Client: How can a small protein grip a surface that mixes exposed backbone, greasy side chains and scattered charges? My target is a UspA domain-containing protein from Jeongeupia.

Target sequence: MTTILVPVDGSRQSMNAVEAALDFADYQPFDRLVLLNVQVPIVRGRSFMTDADVLAIYKAEADRAFEDACKTLEARGVRFEALAQPGPVAETIVRVAGEIGADHIYMGTRGYGAAISAMLGSVAGKVVGLSDLPVTLVN

Starting minibinder, 72 residues: MARRRTWIAFPPPPDDDGRRIVALIGLDDDDELFAVYDDDDDDPTIVPPSELSPEDRERAARRFRRYLRRRR

Predicted structure:
Amino acid sequence: MTTILVPVDGSRQSMNAVEAALDFADYQPFDRLVLLNVQVPIVRGRSFMTDADVLAIYKAEADRAFEDACKTLEARGVRFEALAQPGPVAETIVRVAGEIGADHIYMGTRGYGAAISAMLGSVAGKVVGLSDLPVTLVN
Amino acid sequence: MARRRTWIAFPPPPDDDGRRIVALIGLDDDDELFAVYDDDDDDPTIVPPSELSPEDRERAARRFRRYLRRRR
């Protein structure tokens, strides 16, 4: 059983990673695809919110982050799971990968200008620095 | 239009007593780059093979070579 973790945040970069996982399935086959949305904890204005207010904001954020990925996966007939968790983004990605027994992580990155001078995005760079798993990077 | 490229980042062996160096292998063309991490920095420097010693290149690429053998 091969499990892949695909963090998504609703950006074009994260959707590139979803599409790459599907496009490279012949090379890197998988049995289980898990989408992950990591939510930055609410700090500003928190003292004026109930727990229900906070949960509603996190739910709306997750729904928005998953929307395009879900549409794409459903259109392609691919089964998937979706997880949403608040926390530090890169650290949460690596922790969840371990908890679900992921074999591979797919992430979008910033585009590379010249290949040698290109830099990873801050989240992808940190995940690559922390991960014991291969990370497929898609710009 | 910018070209889209896909890379695989392979973690180095855990016994490294120096800076973390992660091999980045281009999936389409087998280009090699390396992400070099300083102790205090989560943001790596991306360098070509020519900027690493042969020993550092070999150590960082070990898991990639193992990966290629398994895919044959």

Consultant: It has to bury the nonpolar parts while giving polar groups partners to replace water. Here the binder's first strand pairs with the target's strand at V135 and L137, while other binder side chains reach the helix around G125 to G129 and the one carrying F24. Nothing has been assayed, so all structures and binding effects are a model's predictions.

Client: The first variant changes the binder from Y to L at positions 37 and 67. How does it compare with the start?

Consultant: It is predicted to impair binding. Binder Y37 hydrogen-bonds to the backbone of target G125 and G129, and binder Y67 to target Q28. Leucine has no hydroxyl, and both replacements only graze the target. Either loss could be responsible.

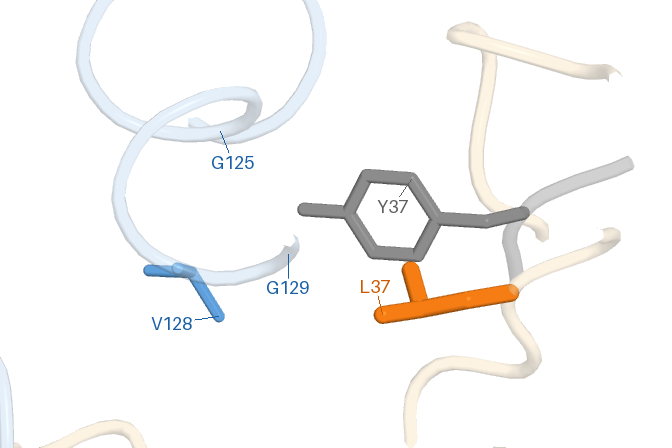
Y to L at position 37 beside target G125, V128 and G129, with the old side chain gray, the new one orange and target residues blue. These views use one predicted model apiece and draw its polar contacts as dashes; only those that persist from model to model count as bonds in the text.

Client: What about R to K at position 20, with D to R at position 28?

Consultant: The predicted effect is strongly negative, and the binder cannot be placed reliably. Its R20 hydrogen-bonds to the backbone of target V128, G129 and S131. Lysine keeps the charge but lacks arginine's broad fan of donors, a plausible cause, though the charge reversal away from the interface may also matter.

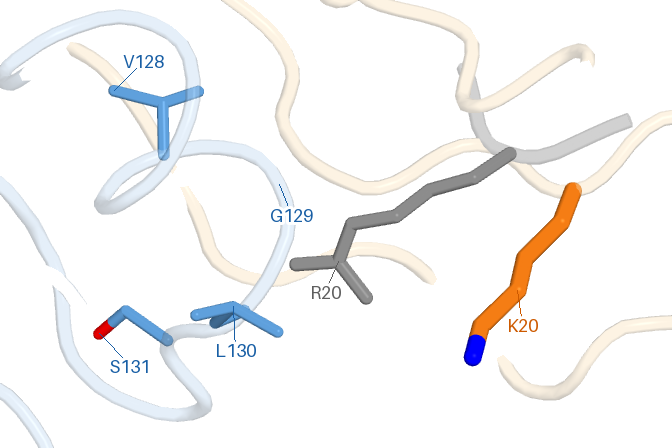
R to K at position 20, laid onto the earlier pose, near target V128 to S131.

Client: And A to L at position 61, with Y to W at position 67?

Consultant: This pair is predicted to be advantageous, and becomes the best design so far. Position 67 trades its hydrogen bond with target Q28 for packing against target Y27, which may suit the larger ring. Binder L61 makes no lasting target contact, but an indirect contribution remains possible.

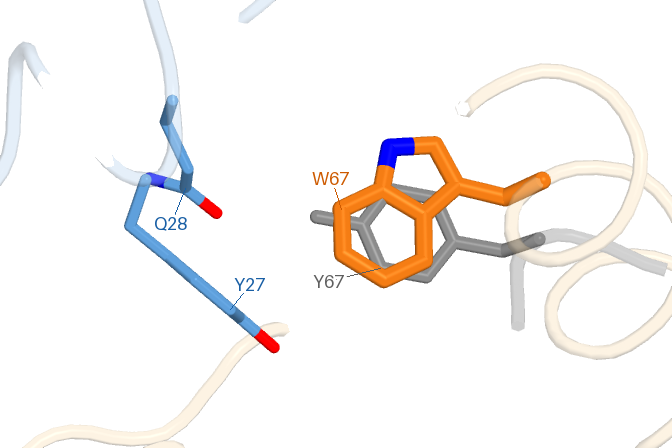
Y to W at position 67 beside target Y27 and Q28.

Client: Building on that, D to G at position 29 and T to V at position 45?

Consultant: The variant is superior by the score, so both changes carry forward into the best design so far. Neither position steadily touches the target, before or after, and binder R5 newly meets target A114. Glycine may ease a turn and valine favor its strand, but the contacts do not establish why.

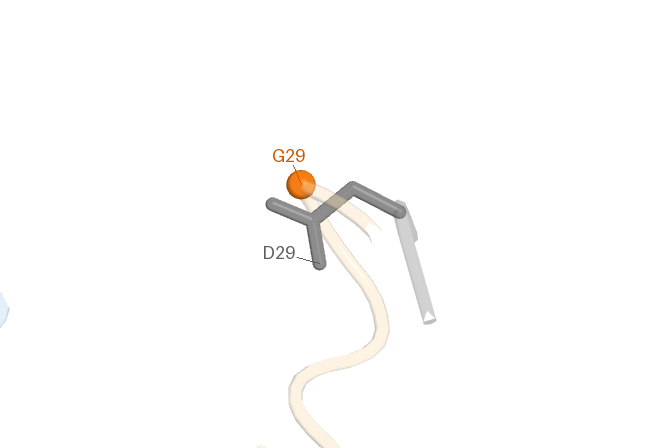
D to G at position 29, with no target residue near enough to draw.

Client: How about W to Y at position 7, with I to V at position 46?

Consultant: By the model, this is less likely to bind than the best design so far. Binder W7 rests against target I116 and M119. Tyrosine keeps the backbone bond to target L137 but loses M119, perhaps because its ring covers less surface. Binder V46 adds target I116 to its contact with S117.

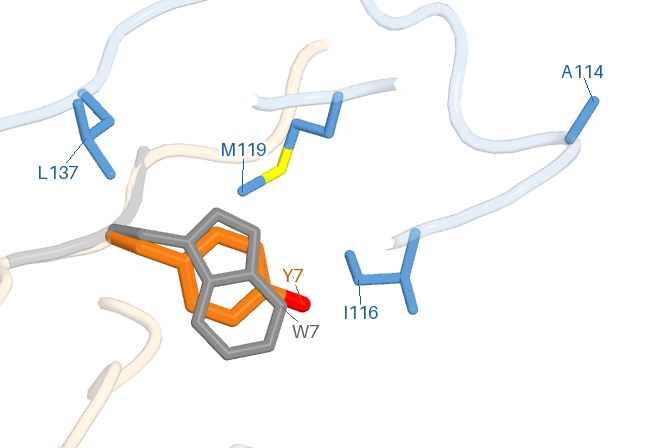
W to Y at position 7 among target A114, I116, M119 and L137.

Client: Suppose W to Y at position 7 comes with P to V at position 12?

Consultant: That is predicted to be damaging. Binder Y7 retains its backbone bond but now loses both target I116 and M119, while position 12 stays off the interface. The two variants together suggest tryptophan fits this patch better, though neither isolates it.

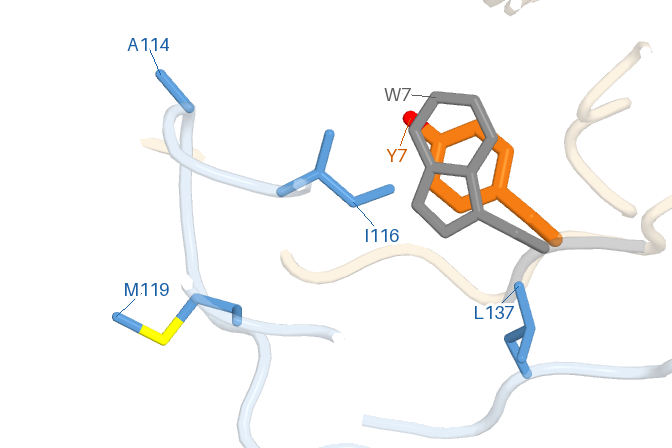
W to Y at position 7, shown with target A114, I116, M119 and L137.

Client: And P to V at position 12, with L to P at position 27?

Consultant: It is inferior by the score. Binder L27 only brushes target Y27, and proline gives up even that. Such a small loss explains little; moving prolines may reshape the loops, and binder R20 does lose its bond to target V128.

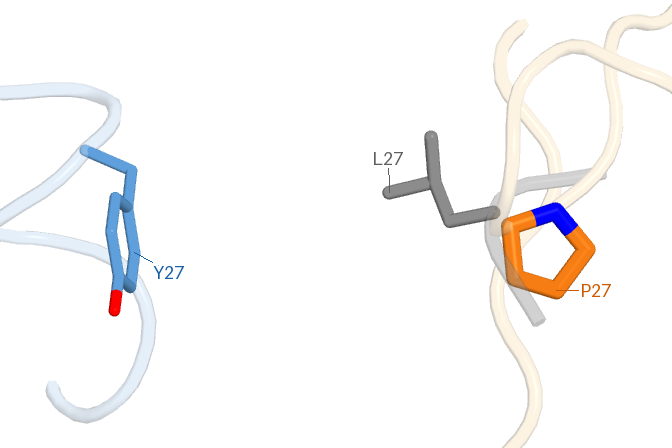
L to P at position 27 near target Y27.

Client: What of L to F at position 27, with R to G at position 71?

Consultant: Binding is predicted to be badly impaired, with no trustworthy arrangement of the complex. Glycine removes the binder side chain lying against target Y27 and could loosen the helix end. The bulkier phenylalanine might also disturb its loop.

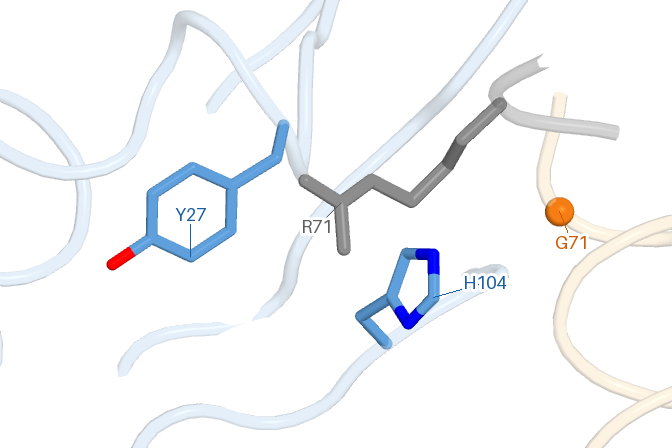
R to G at position 71, laid onto the earlier pose, near target Y27 and H104.

Client: Next, I to F at position 8 and P to T at position 11?

Consultant: The predicted effect is severely negative, and the binder's placement is uncertain. Its P11 nestles against target D132, L133 and P134, while its I8 lightly touches the target strand. Losing proline's rigid ring or crowding the paired strands could each explain it.

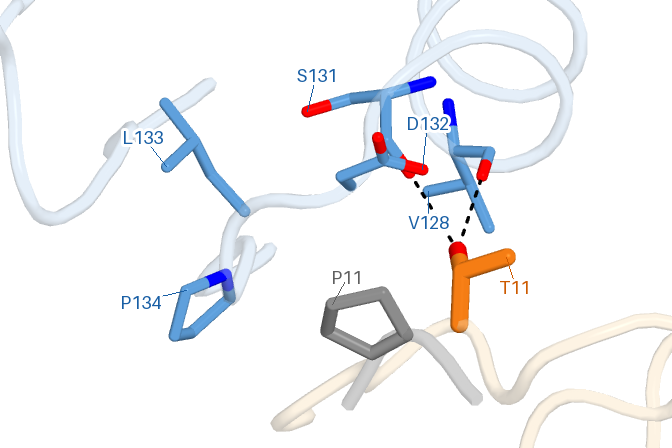
P to T at position 11 near target V128 and S131 to P134.

Client: What happens with Y to L at position 37 and R to L at position 71?

Consultant: The model makes this far less likely to bind. Binder L37 loses tyrosine's hydrogen bonds and its packing on target V128 and G129, and binder L71 hardly reaches target Y27. Binder R20 also loses its bond to V128, hinting that Y37 and R20 support each other.

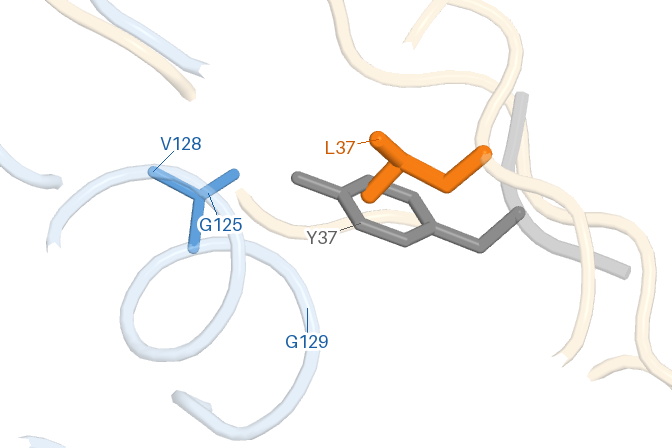
Y to L at position 37 facing target G125, V128 and G129.

Client: Consider R to N at position 5, with A to F at position 9.

Consultant: These are predicted to be highly damaging. Binder N5 keeps the bonds to target N139 and swaps contact with A114 for a bond to G113. Binder F9 extends beyond alanine's partner, target V128, to I116, L120, V135 and L137. Yet binder L24 and P44 lose target L120, so the ring may wedge the surfaces apart. More contacts need not mean a better fit.

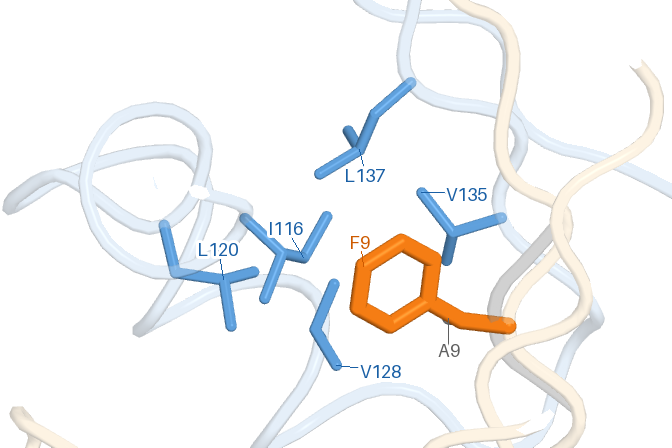
A to F at position 9 among target I116, L120, V128, V135 and L137.

Client: And G to D at position 29, with W to Y at position 67?

Consultant: Restoring these starting residues is predicted to impair binding. Binder W67 lies against target Y27 and Q28, whereas tyrosine just skims Q28. Position 29 remains off the interface. This supports keeping W67 and G29 without separating their contributions.

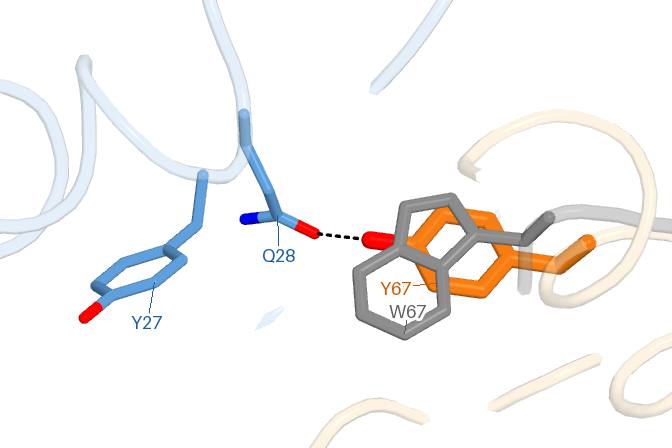
W to Y at position 67 beside target Y27 and Q28.

Client: How do F to T at position 10 and Y to A at position 37 fare?

Consultant: The variant is far inferior by the score, and no dependable complex emerges. Two binder rings disappear: F10, which covers target P134, and Y37, which bonds to the target helix. The small replacements probably cannot span those gaps.

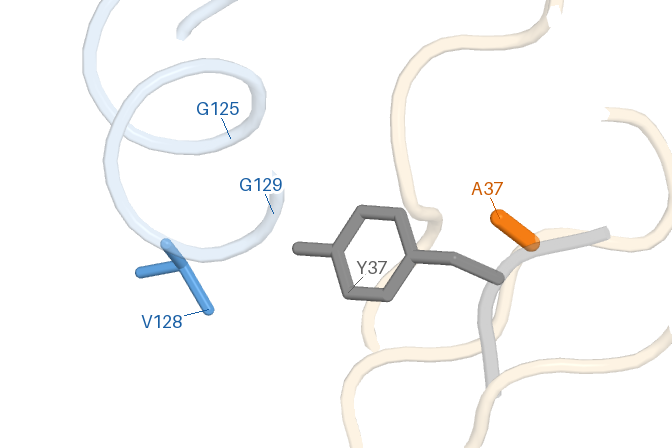
Y to A at position 37 near target G125, V128 and G129.

Client: What about P to A at position 11, with Y to M at position 37?

Consultant: The predicted effect is sharply negative. Binder A11 touches target V128 instead of the D132 to P134 loop. Binder M37 reaches target G129 but cannot supply tyrosine's hydrogen bonds, and binder R20 loses its bonds to V128 and S131. Nonpolar contact alone seems insufficient here.

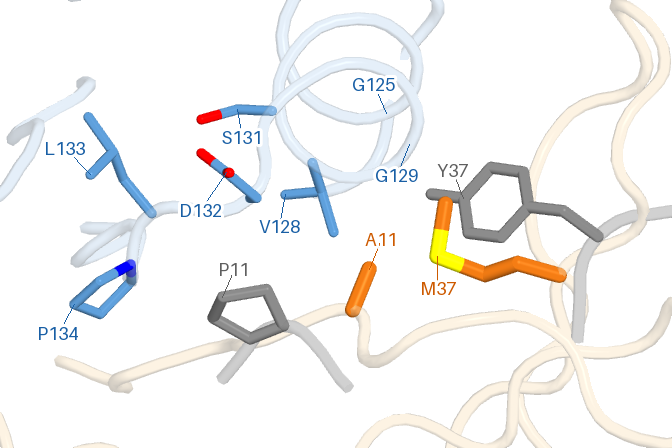
Y to M at position 37 and P to A at position 11, with target G125, V128, G129 and S131 to P134.

Client: And P to N at position 11, with D to Q at position 42?

Consultant: This is much less likely to bind, by the model. Binder N11 bonds to the backbone of target V128 and G129 but abandons proline's loop packing, and may compete with binder R20, which loses V128. Neutral Q42 also forfeits the binder's salt bridge to target K126.

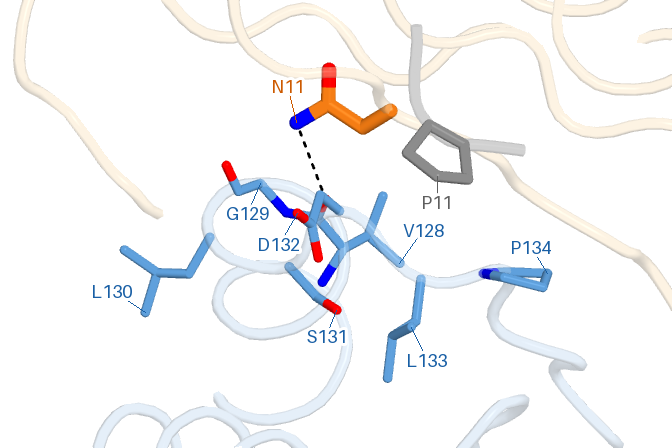
P to N at position 11 beside target V128 to P134.

Client: Suppose we take R to L at position 20 and W to L at position 67?

Consultant: Binding is predicted to be greatly impaired. Binder L20 still touches target G129, but its side chain has no donors for the backbone carbonyls at that helix end. Binder L67 loses target Y27 and Q28, so two separate footholds weaken together.

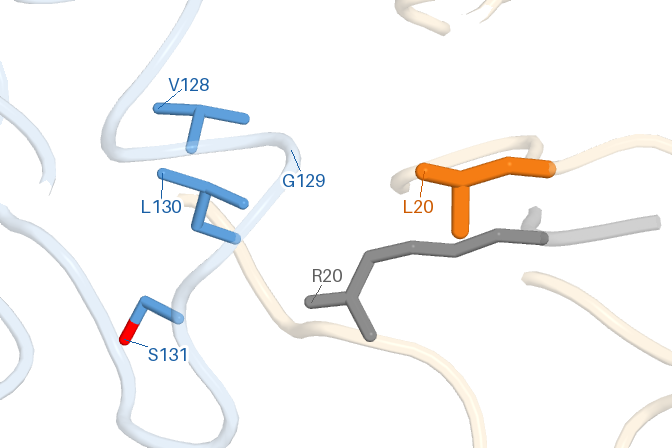
R to L at position 20 near target V128 to S131.

Client: What about R to Q at position 4, with Y to I at position 37?

Consultant: That is predicted to be very damaging. Binder Q4 loses arginine's contact with target V138, and binder I37 no longer holds the target helix. Every variant replacing Y37 ranks lower, which points toward tyrosine, although each carries a second change.

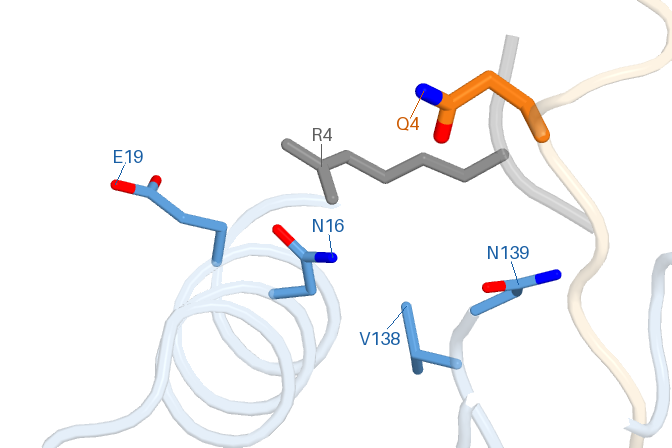
R to Q at position 4 near target N16, E19, V138 and N139.

Client: Which design is best overall?

Consultant: The one combining D to G at position 29, T to V at position 45, A to L at position 61 and Y to W at position 67. It is predicted to bind better than the start, with a confidently modelled interface.

Final sequence: MARRRTWIAFPPPPDDDGRRIVALIGLDGDDELFAVYDDDDDDPVIVPPSELSPEDRERALRRFRRWLRRRR

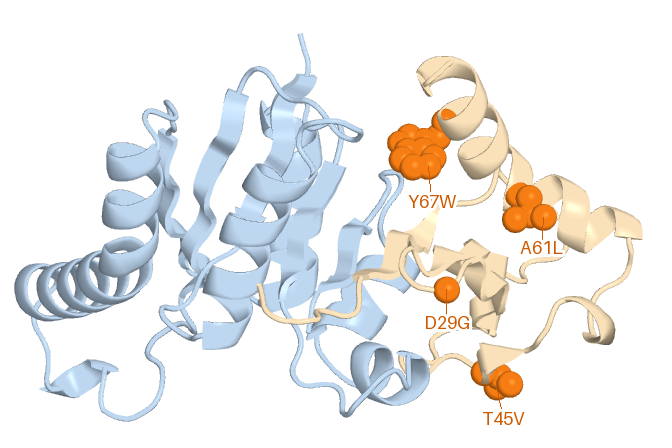
The final complex, with the target pale blue, the binder pale orange and side chains differing from the start as orange spheres.

Client: So what does this target want from a binder?

Consultant: The predictions favor a strand pairing with target V135, L137 and N139 through binder positions 9, 7 and 5. They favor a broad aromatic at 7 over target I116 and M119, a small residue at 9, and F10 and P11 against the target loop around P134. The target backbone from G125 to S131 appears to need long hydrogen-bond donors, binder R20 and Y37, with an acid at 42 facing target K126. Binder W67 and R71 cover target Y27.

Because the changes come in pairs, each preference is an inference. Still, the predictions argue against aliphatic residues at 20 or 37, smaller side chains at 7 or 67, bulk at 9 and replacing the proline at 11.